# Nanobody design against a multidrug resistance operon repressor

The target is the multidrug resistance operon repressor of Marinomonas spartinae.

Target sequence: MEDQALALRSLFIGSIDSLKIAMKKAMMEQNISGSPLLFFVLDHIQNIPNCTALDISQKMHRDKGQVTRVIKELIDKGLVTKQINQRDRRSNFIFLTEEGKAYHRILKHADNDAITLMKTNISSEELDTFLRVGQRMLQNIQSHIKEP

Starting nanobody, numbered sequentially along its chain: DVQLVESGGGLVQPGGSLRLSCAASGRTISFDLVGWFRQAPGKAREFVVAIGGSGVIEDAVSLEGRFTISRDNAKNTVYLQINSLRPEDTAVYYCASEYSLFFDAEDLEKYADYWGQGTLVTVSS

In silico complex, binder last:
């Protein structure tokens, strides 16, 4: 009922807020400069073939202008580079540099540490059930959003 | 249009207190990361405190807990309580708000499109 809806909303928002803080603390303890935002942008660049700013914007549900500003910072830091899309000059392909790949691995380790902490004393059976139910909830909403 | 409006600034004596408000219109900020920043004359803008959608708070360590943030979702407003005011707290105070699940306070300062106009706090010396 209403109590369940509040609890569900609090769980999702609270989990994300807490994971961000845990990841940030892990970075600070290792004297690593970065943020969850930078990690997720770099992670999408690593994992999307011929990645564009629009791809990242769509995956992260973020405004393309904001994503472009993050990418500009990453370029200024030497972590990413752009390559002209010969077939569509309105978009550039974005790649991690060698320094960017190394930085991404460090941030990915901090992310993994935060996730491991969240899973403390939870059986794989409990986690599998949570994931199964959660994926169904996500699919229900996503299917509705895509309908005309 | 989305607007953030800070208010509550003014002239105060050392040791005094002020409560600043950041009121939002154009959208609900109930689940946003909302941060307070300040800029003293001739200095770079600096982070003060932020509150996440869950109520998790990020503080600037150098401010030693004199700054307390709270949220009133019914009024679509975030508050900054400043206690034991010192002359070095003299600054223009700004709020920023973002619904990014990935932003921390540094990201908010760097990438947010929407800032309030600021409210001036002057602590007499």
């Amino acid at each position: 009922m209403e109590d369940q809806a509040l609890a569900l909303r609090s769980l999702f928002i609270g989990s994300i807020d807490s994971l961000k803080i845990a990841m940030k603390k892990a970075m600070m303890e290792q004297n690593i400069s970065g943020s969850p935002l930078l990690f997720f942008v770099l992670d999408h660049i690593q994992n999307i073939p011929n990645c564009t700013a629009l791809d990242i914007s769509q995956k992260m549900h973020r405004d393309k202008g904001q994503v472009t500003r993050v990418i500009k910072e990453l370029i200024d830091k030497g972590l990413v580079t752009k390559q002209i899309n010969q077939r569509d000059r309105r978009s550039n392909f974005i790649f991690l540099t060698e320094e960017g790949k190394a930085y991404h691995r460090i941030l990915k380790h901090a992310d993994n540490d935060a996730i491991t902490l969240m899973k403390t004393n939870i059986s794989s059976e409990e986690l599998d059930t949570f994931l199964r139910v959660g994926q169904r909830m996500l699919q229900n909403i996503q299917s509705h959003i895509k309908e005309p | 249009d989305v607007q953030l409006v800070e208010s509550g600034g003014g002239l105060v004596q050392p040791g005094g207190s002020l409560r600043l408000s950041c009121a939002a219109s154009g959208r609900t900020i109930s689940f946003d990361l909302v941060g307070w920043f300040r800029q003293a004359p001739g200095k770079a803008r600096e982070f003060v405190v932020a509150i996440g959608g869950s109520g998790v708070i990020e503080d600037a360590v150098s401010l030693e807990g004199r700054f307390t943030i709270s949220r009133d979702n019914a009024k679509n407003t975030v508050y900054l309580q400043i206690n034991s005011l010192r002359p070095e707290d003299t600054a223009v105070y700004y709020c920023a708000s973002e619904y990014s699940l990935f932003f921390d306070a540094e990201d908010l300062e760097k990438y947010a499109d929407y800032w309030g106009q600021g409210t001036l706090v002057t602590v007499s010396s």

All structures and binding outcomes here are computed predictions, not laboratory measurements.

## CDR3 and the target surface around L37

What do E98->D, F102->W and Y111->F do together in the binder's CDR3? E98 forms a salt bridge with target R62 and a hydrogen bond to Q66. F102 lies against target L37, F40 and M60, while Y111 touches target L37, R69 and V70 and hydrogen-bonds to E73.

Predicted affinity rises, and this variant becomes the reference, the design on which further trials build. D98 keeps both polar contacts. W102 keeps its neighbours but loses a backbone hydrogen bond to target L37. F111 gives up the bond to target E73 and gains a backbone bond to Q66. The larger tryptophan may fill its hydrophobic site better, though no substitution is isolated.

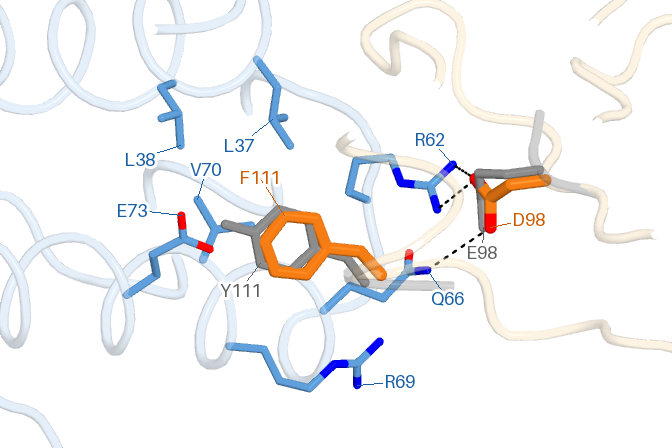
Y111->F and E98->D near target L37, R62, Q66 and E73, with old side chains gray, new ones orange and target residues blue. The close-ups each come from a single predicted structure, whose polar contacts are dashed; the text follows the consensus of the predictions, so the two can differ.

How does the reference respond to F31->Y, S100->G and D113->E? F31, in CDR1, rests on target R9 and I13. In CDR3, S100 touches target R62, and D113 meets target Q66 and pairs with R69.

The set is predicted to be neutral and is not kept. Y31 preserves its contacts, G100 makes a backbone hydrogen bond to target K20, and E113 loses the salt bridge. Binder F103 also reaches target R62, so gains and losses may cancel.

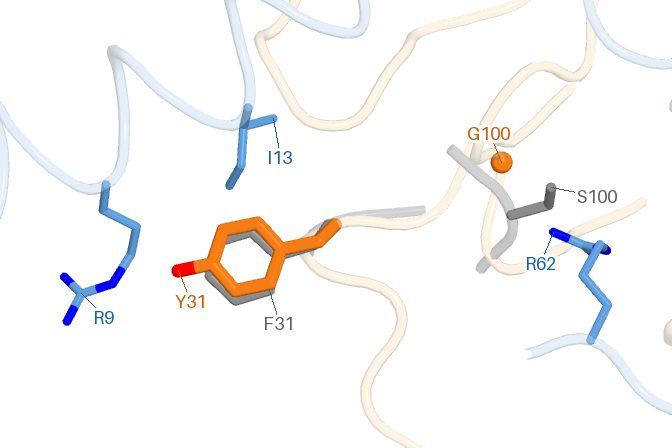
F31->Y and S100->G with target R9, I13 and R62.

What follows from D98->W, F111->V and D113->Y? D98 bonds to target R62 and Q66, F111 covers target L37, R69 and V70, and D113 pairs with target R69.

The variant is a far poorer predicted binder and is dropped. It cannot be placed reliably on the target, so its contacts are unknown. Losing acids beside target arginines, along with a well-seated ring, is a plausible cause.

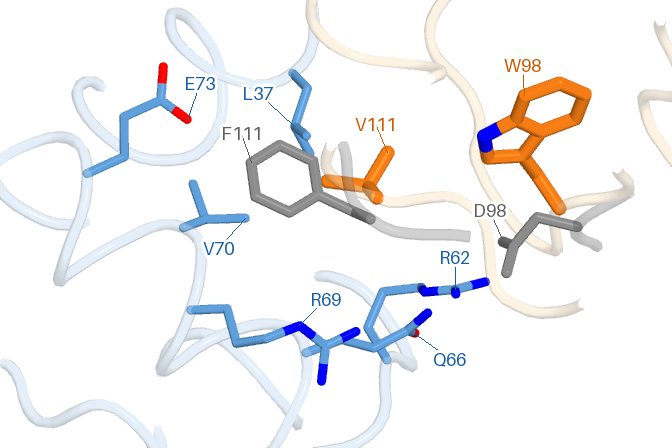
F111->V and D98->W laid onto the reference pose, near target L37, R62, Q66 and R69.

What happens when W102->F accompanies D104->H? W102 sits against target L37, F40 and M60, and D104, also in CDR3, forms a salt bridge with target K24.

Predicted affinity falls, and the reference stands. F102 touches the same residues and recovers its backbone bond to target L37, while H104 leans on target K24 and P36 without a salt bridge. The smaller ring, the lost charge or both could be responsible.

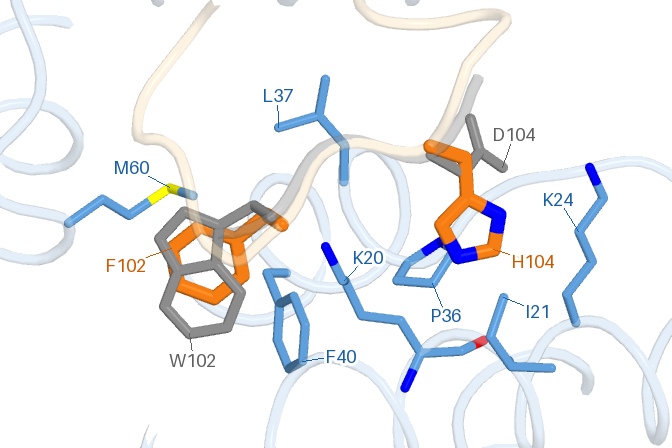
W102->F and D104->H with target K24, P36, L37, F40 and M60.

## Polar contacts and neighbouring loops

How do S54->K, E106->G and D107->I fare? S54, in CDR2, touches target I13 and hydrogen-bonds to D17. In CDR3, E106 only grazes target K24, while D107 hydrogen-bonds to target S35 and rests on L37.

The combination is predicted to be strongly deleterious and is discarded. No dependable bound structure emerges, so any explanation is tentative: the short polar side chains at 54 and 107 may make bonds that lysine and isoleucine cannot replace.

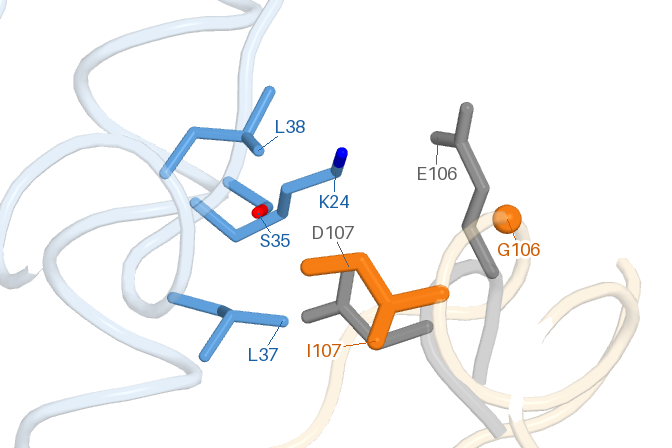
D107->I and E106->G superimposed on the reference pose, with target K24, S35, L37 and L38.

What does S100->N do alone? The serine lies against target R62.

The variant is superior by the score and becomes the reference. N100 keeps that contact and adds hydrogen bonds to target R62 and Q66, probably because its amide reaches farther than a hydroxyl. Elsewhere, binder F103 gains contact with target Q66, and binder V56 leaves target D17.

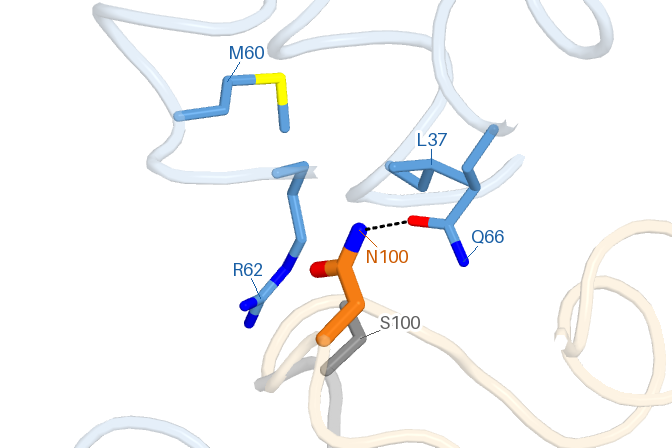
S100->N with target L37, M60, R62 and Q66.

What is the effect of F31->D, N100->Q and L101->D? F31 touches target R9 and I13, N100 bonds to target R62 and Q66, and L101 rests on target I16 with a backbone bond to K20.

Predicted affinity drops, so none is retained. D31 scarcely reaches target I13. Q100 now faces target D17 and K20, while D101 pairs with target R62. This exchange of directions suggests that the loop rearranges, sacrificing hydrophobic contact with target I16.

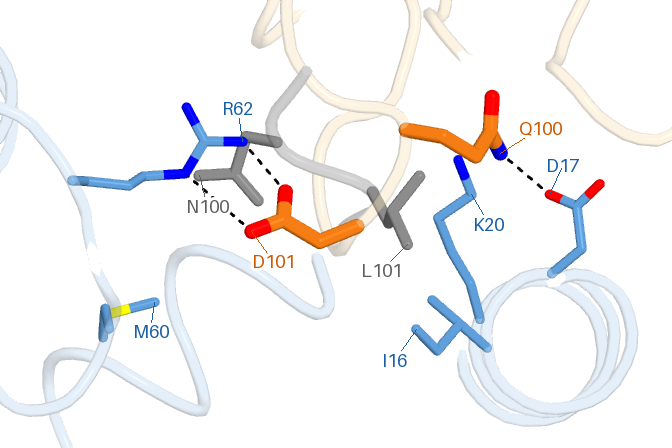
N100->Q and L101->D near target I16, D17, K20 and R62, with the old binder laid onto the new pose.

What comes of G55->Y with D104->Y? G55, in CDR2, brushes target D17, and D104 pairs with target K24.

The pair is predicted to be deleterious and is set aside. Y55 finds no stable partner. Y104 lies against target K20, K24 and P36 and hydrogen-bonds to the K20 backbone. As with histidine here, the new contacts may not repay the lost salt bridge, although neither trial changes position 104 alone.

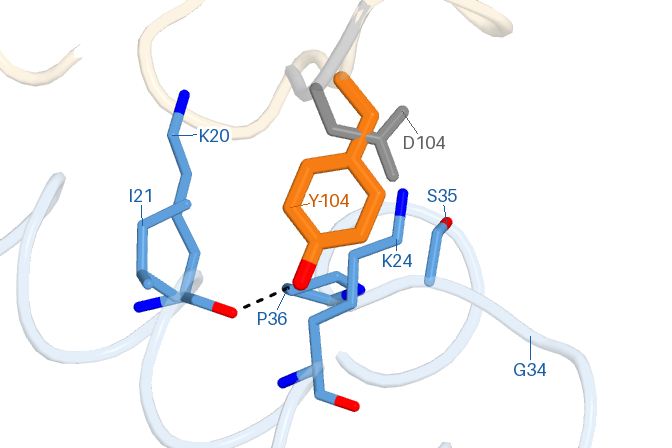
D104->Y with target K20, K24 and P36.

Does F31->Y matter on its own? The phenylalanine contacts target R9 and I13.

Predicted affinity is about unchanged, and the reference keeps F31. Tyrosine meets the same residues, so its hydroxyl appears to add little.

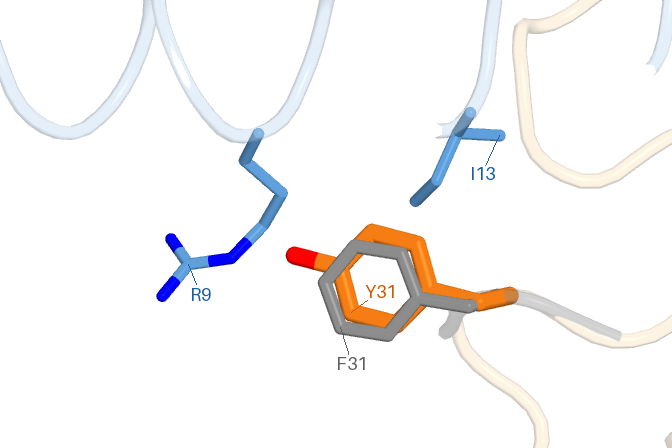
F31->Y beside target R9 and I13.

How do G52->V and V56->R in CDR2 combine with F103->M in CDR3? G52 lightly touches target D17, and V56 rests on target I21. F103 contacts target L37 and Q66 and makes a backbone bond to K20.

The result is a better predicted binder and the new reference. R56 retains target I21 and adds a salt bridge to D17, despite approaching the positive K20. V52 and M103 keep their predecessors' contacts, while binder S54 loses target I13 and its backbone bond to D17. The new salt bridge is a likely contributor, but it is not tested separately.

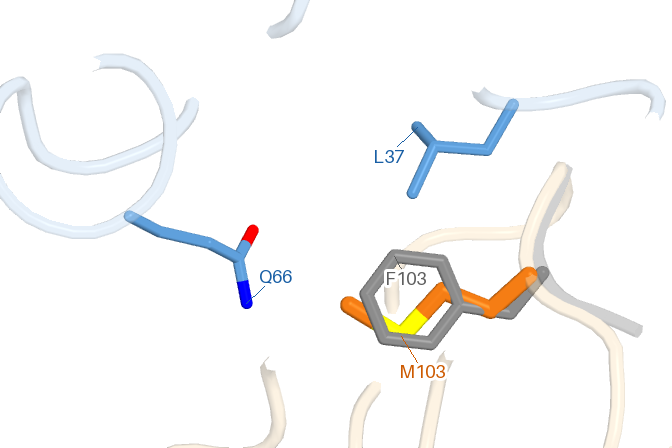
F103->M with target L37 and Q66.

## The flanks of CDR3

What changes with S54->T, K110->R and F111->I? S54 hydrogen-bonds to target D17, K110 pairs with target E73, and F111 spreads across target L37, R69, V70 and E73.

This variant is inferior by the score and is not adopted. T54 and R110 preserve those polar bonds, but I111 shifts toward target R62 and Q66, leaving R69, V70 and E73. Binder D98 and M103 also lose contacts. Together with the valine trial, this suggests that a branched aliphatic side chain cannot cover the surface that the ring does.

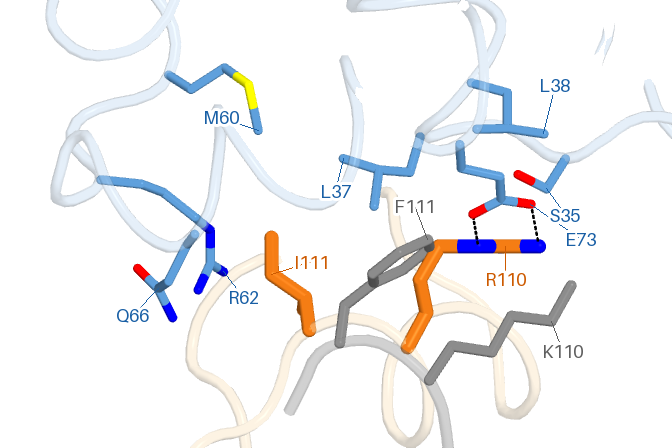
F111->I and K110->R with target L37, L38, R62, Q66 and E73.

What results from F31->N with the charge reversal D113->R? F31 lies on target R9 and I13, and D113 forms a salt bridge with target R69.

The pair is predicted to be beneficial, and both enter the reference. N31 keeps only target I13, while R113 pairs with target D63. Binder E58 gains a salt bridge to target K24, although binder R56 and D104 now sit near like charges. Arginine may suit 113 because the starting aspartate lay close to the negative target D63, but N31 could also contribute.

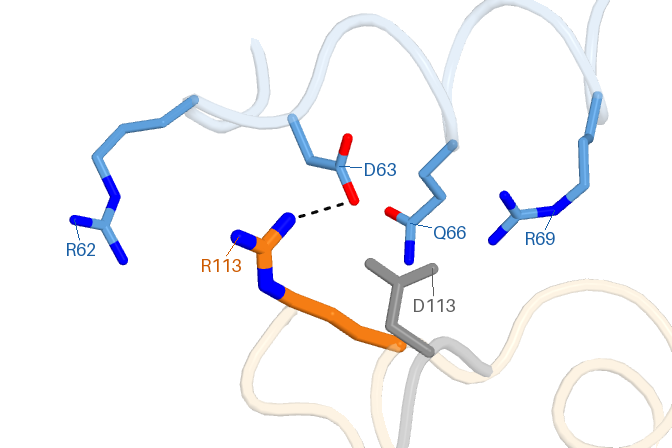
D113->R with target R62, D63, Q66 and R69.

What do Y99->P and E109->G do in CDR3? Y99 hydrogen-bonds to target R62, whereas E109 has no lasting target contact.

Predicted affinity falls, leaving the reference in place. P99 only grazes target R62, G109 finds no partner, and binder E58 loses its salt bridge to target K24. Proline may cost both the hydrogen bond and the loop's shape, though glycine could also loosen the loop.

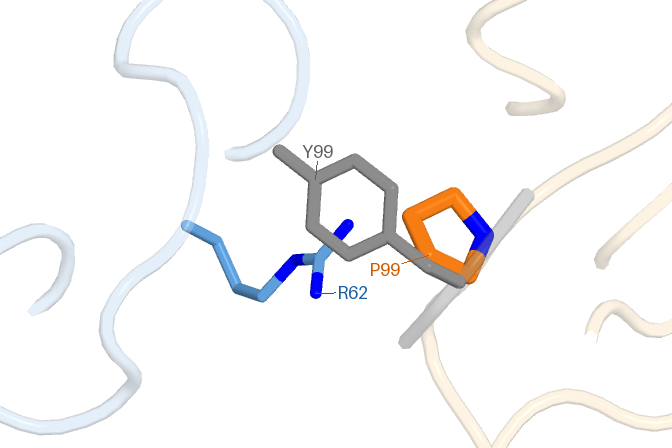
Y99->P beside target R62.

How does Y99->P behave with T28->S and L33->Y? Neither T28 nor L33, both in CDR1, consistently touches the target, while Y99 bonds to target R62.

The variant is a poorer predicted binder and is not kept. S28 and Y33 remain without steady partners. P99 loses the bond, and binder E58 again parts from target K24, which points toward the shared proline.

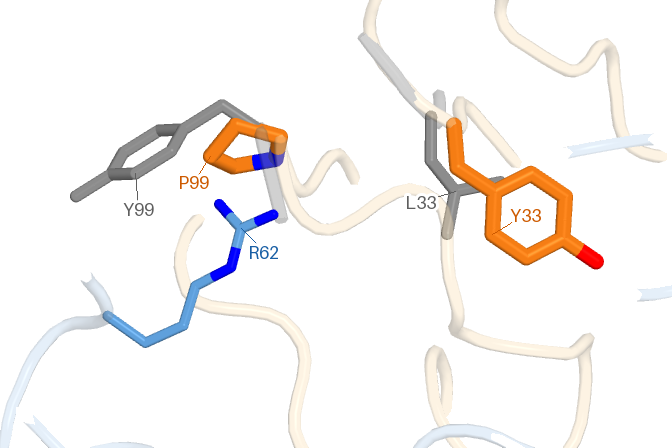
Y99->P and L33->Y with target R62.

What if T28->S and Y99->P come with E106->D? T28 has no regular partner, Y99 bonds to target R62, and E106 pairs with target K24 and touches S35.

The set is predicted to be deleterious, and the reference holds. Neither S28 nor P99 makes steady contact, and the shorter D106 hardly reaches target K24. Proline is the common suspect across these variants, although it is never tested alone and the shortened acid may add to the loss.

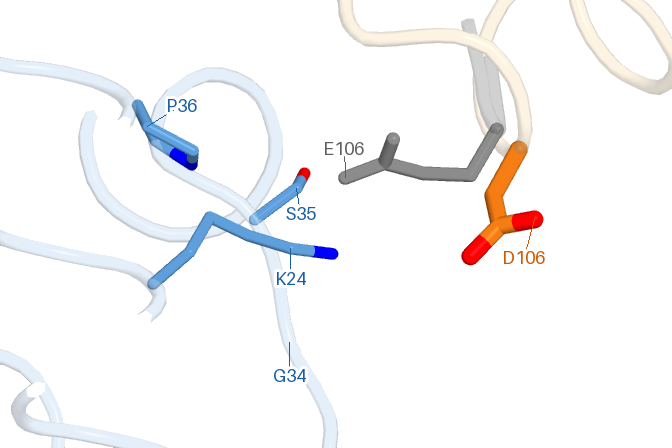
E106->D with target K24, G34, S35 and P36.

## What this target wants from a binder

The best design carries F31->N, G52->V, V56->R, E98->D, S100->N, F102->W, F103->M, Y111->F and D113->R. It is a far better predicted binder than the start, with a moderately confident modelled interface.

Final sequence: DVQLVESGGGLVQPGGSLRLSCAASGRTISNDLVGWFRQAPGKAREFVVAIVGSGRIEDAVSLEGRFTISRDNAKNTVYLQINSLRPEDTAVYYCASDYNLWMDAEDLEKFARYWGQGTLVTVSS

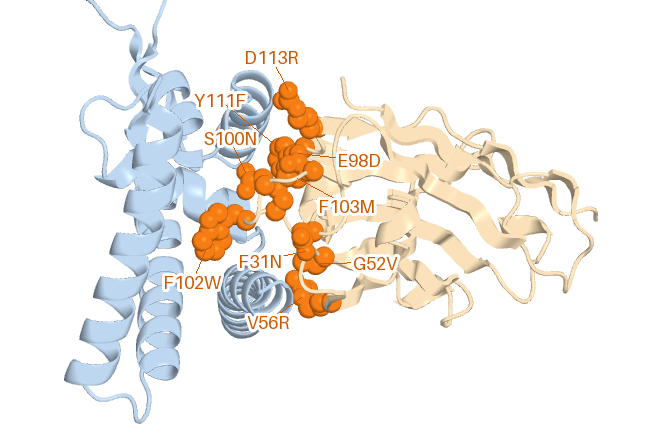
The final complex, with the target pale blue, the binder pale orange and side chains that differ from the start as orange spheres.

The predictions favor a hydrophobic CDR3 centre: aromatic W102 and F111 around target L37, supported by M103, with L101 against target I16. Around it they favor complementary charges, with binder R56 facing target D17, binder E58, D104 and E106 facing target K24, binder K110 facing target E73, and binder R113 facing target D63.

Short polar binder residues S54, D98 and D107 supply hydrogen bonds to target D17, Q66 and S35, respectively. Asparagine at 100 is the only substitution predicted to help in isolation, although its bonds do not persist in the final model. Position 31 does not appear to need a ring.

The predictions disfavor proline at 99, valine or isoleucine at 111, an acid at 101, and replacing the acids at 104 or 107 with uncharged side chains. Each of these cautions is inferred from combined substitutions.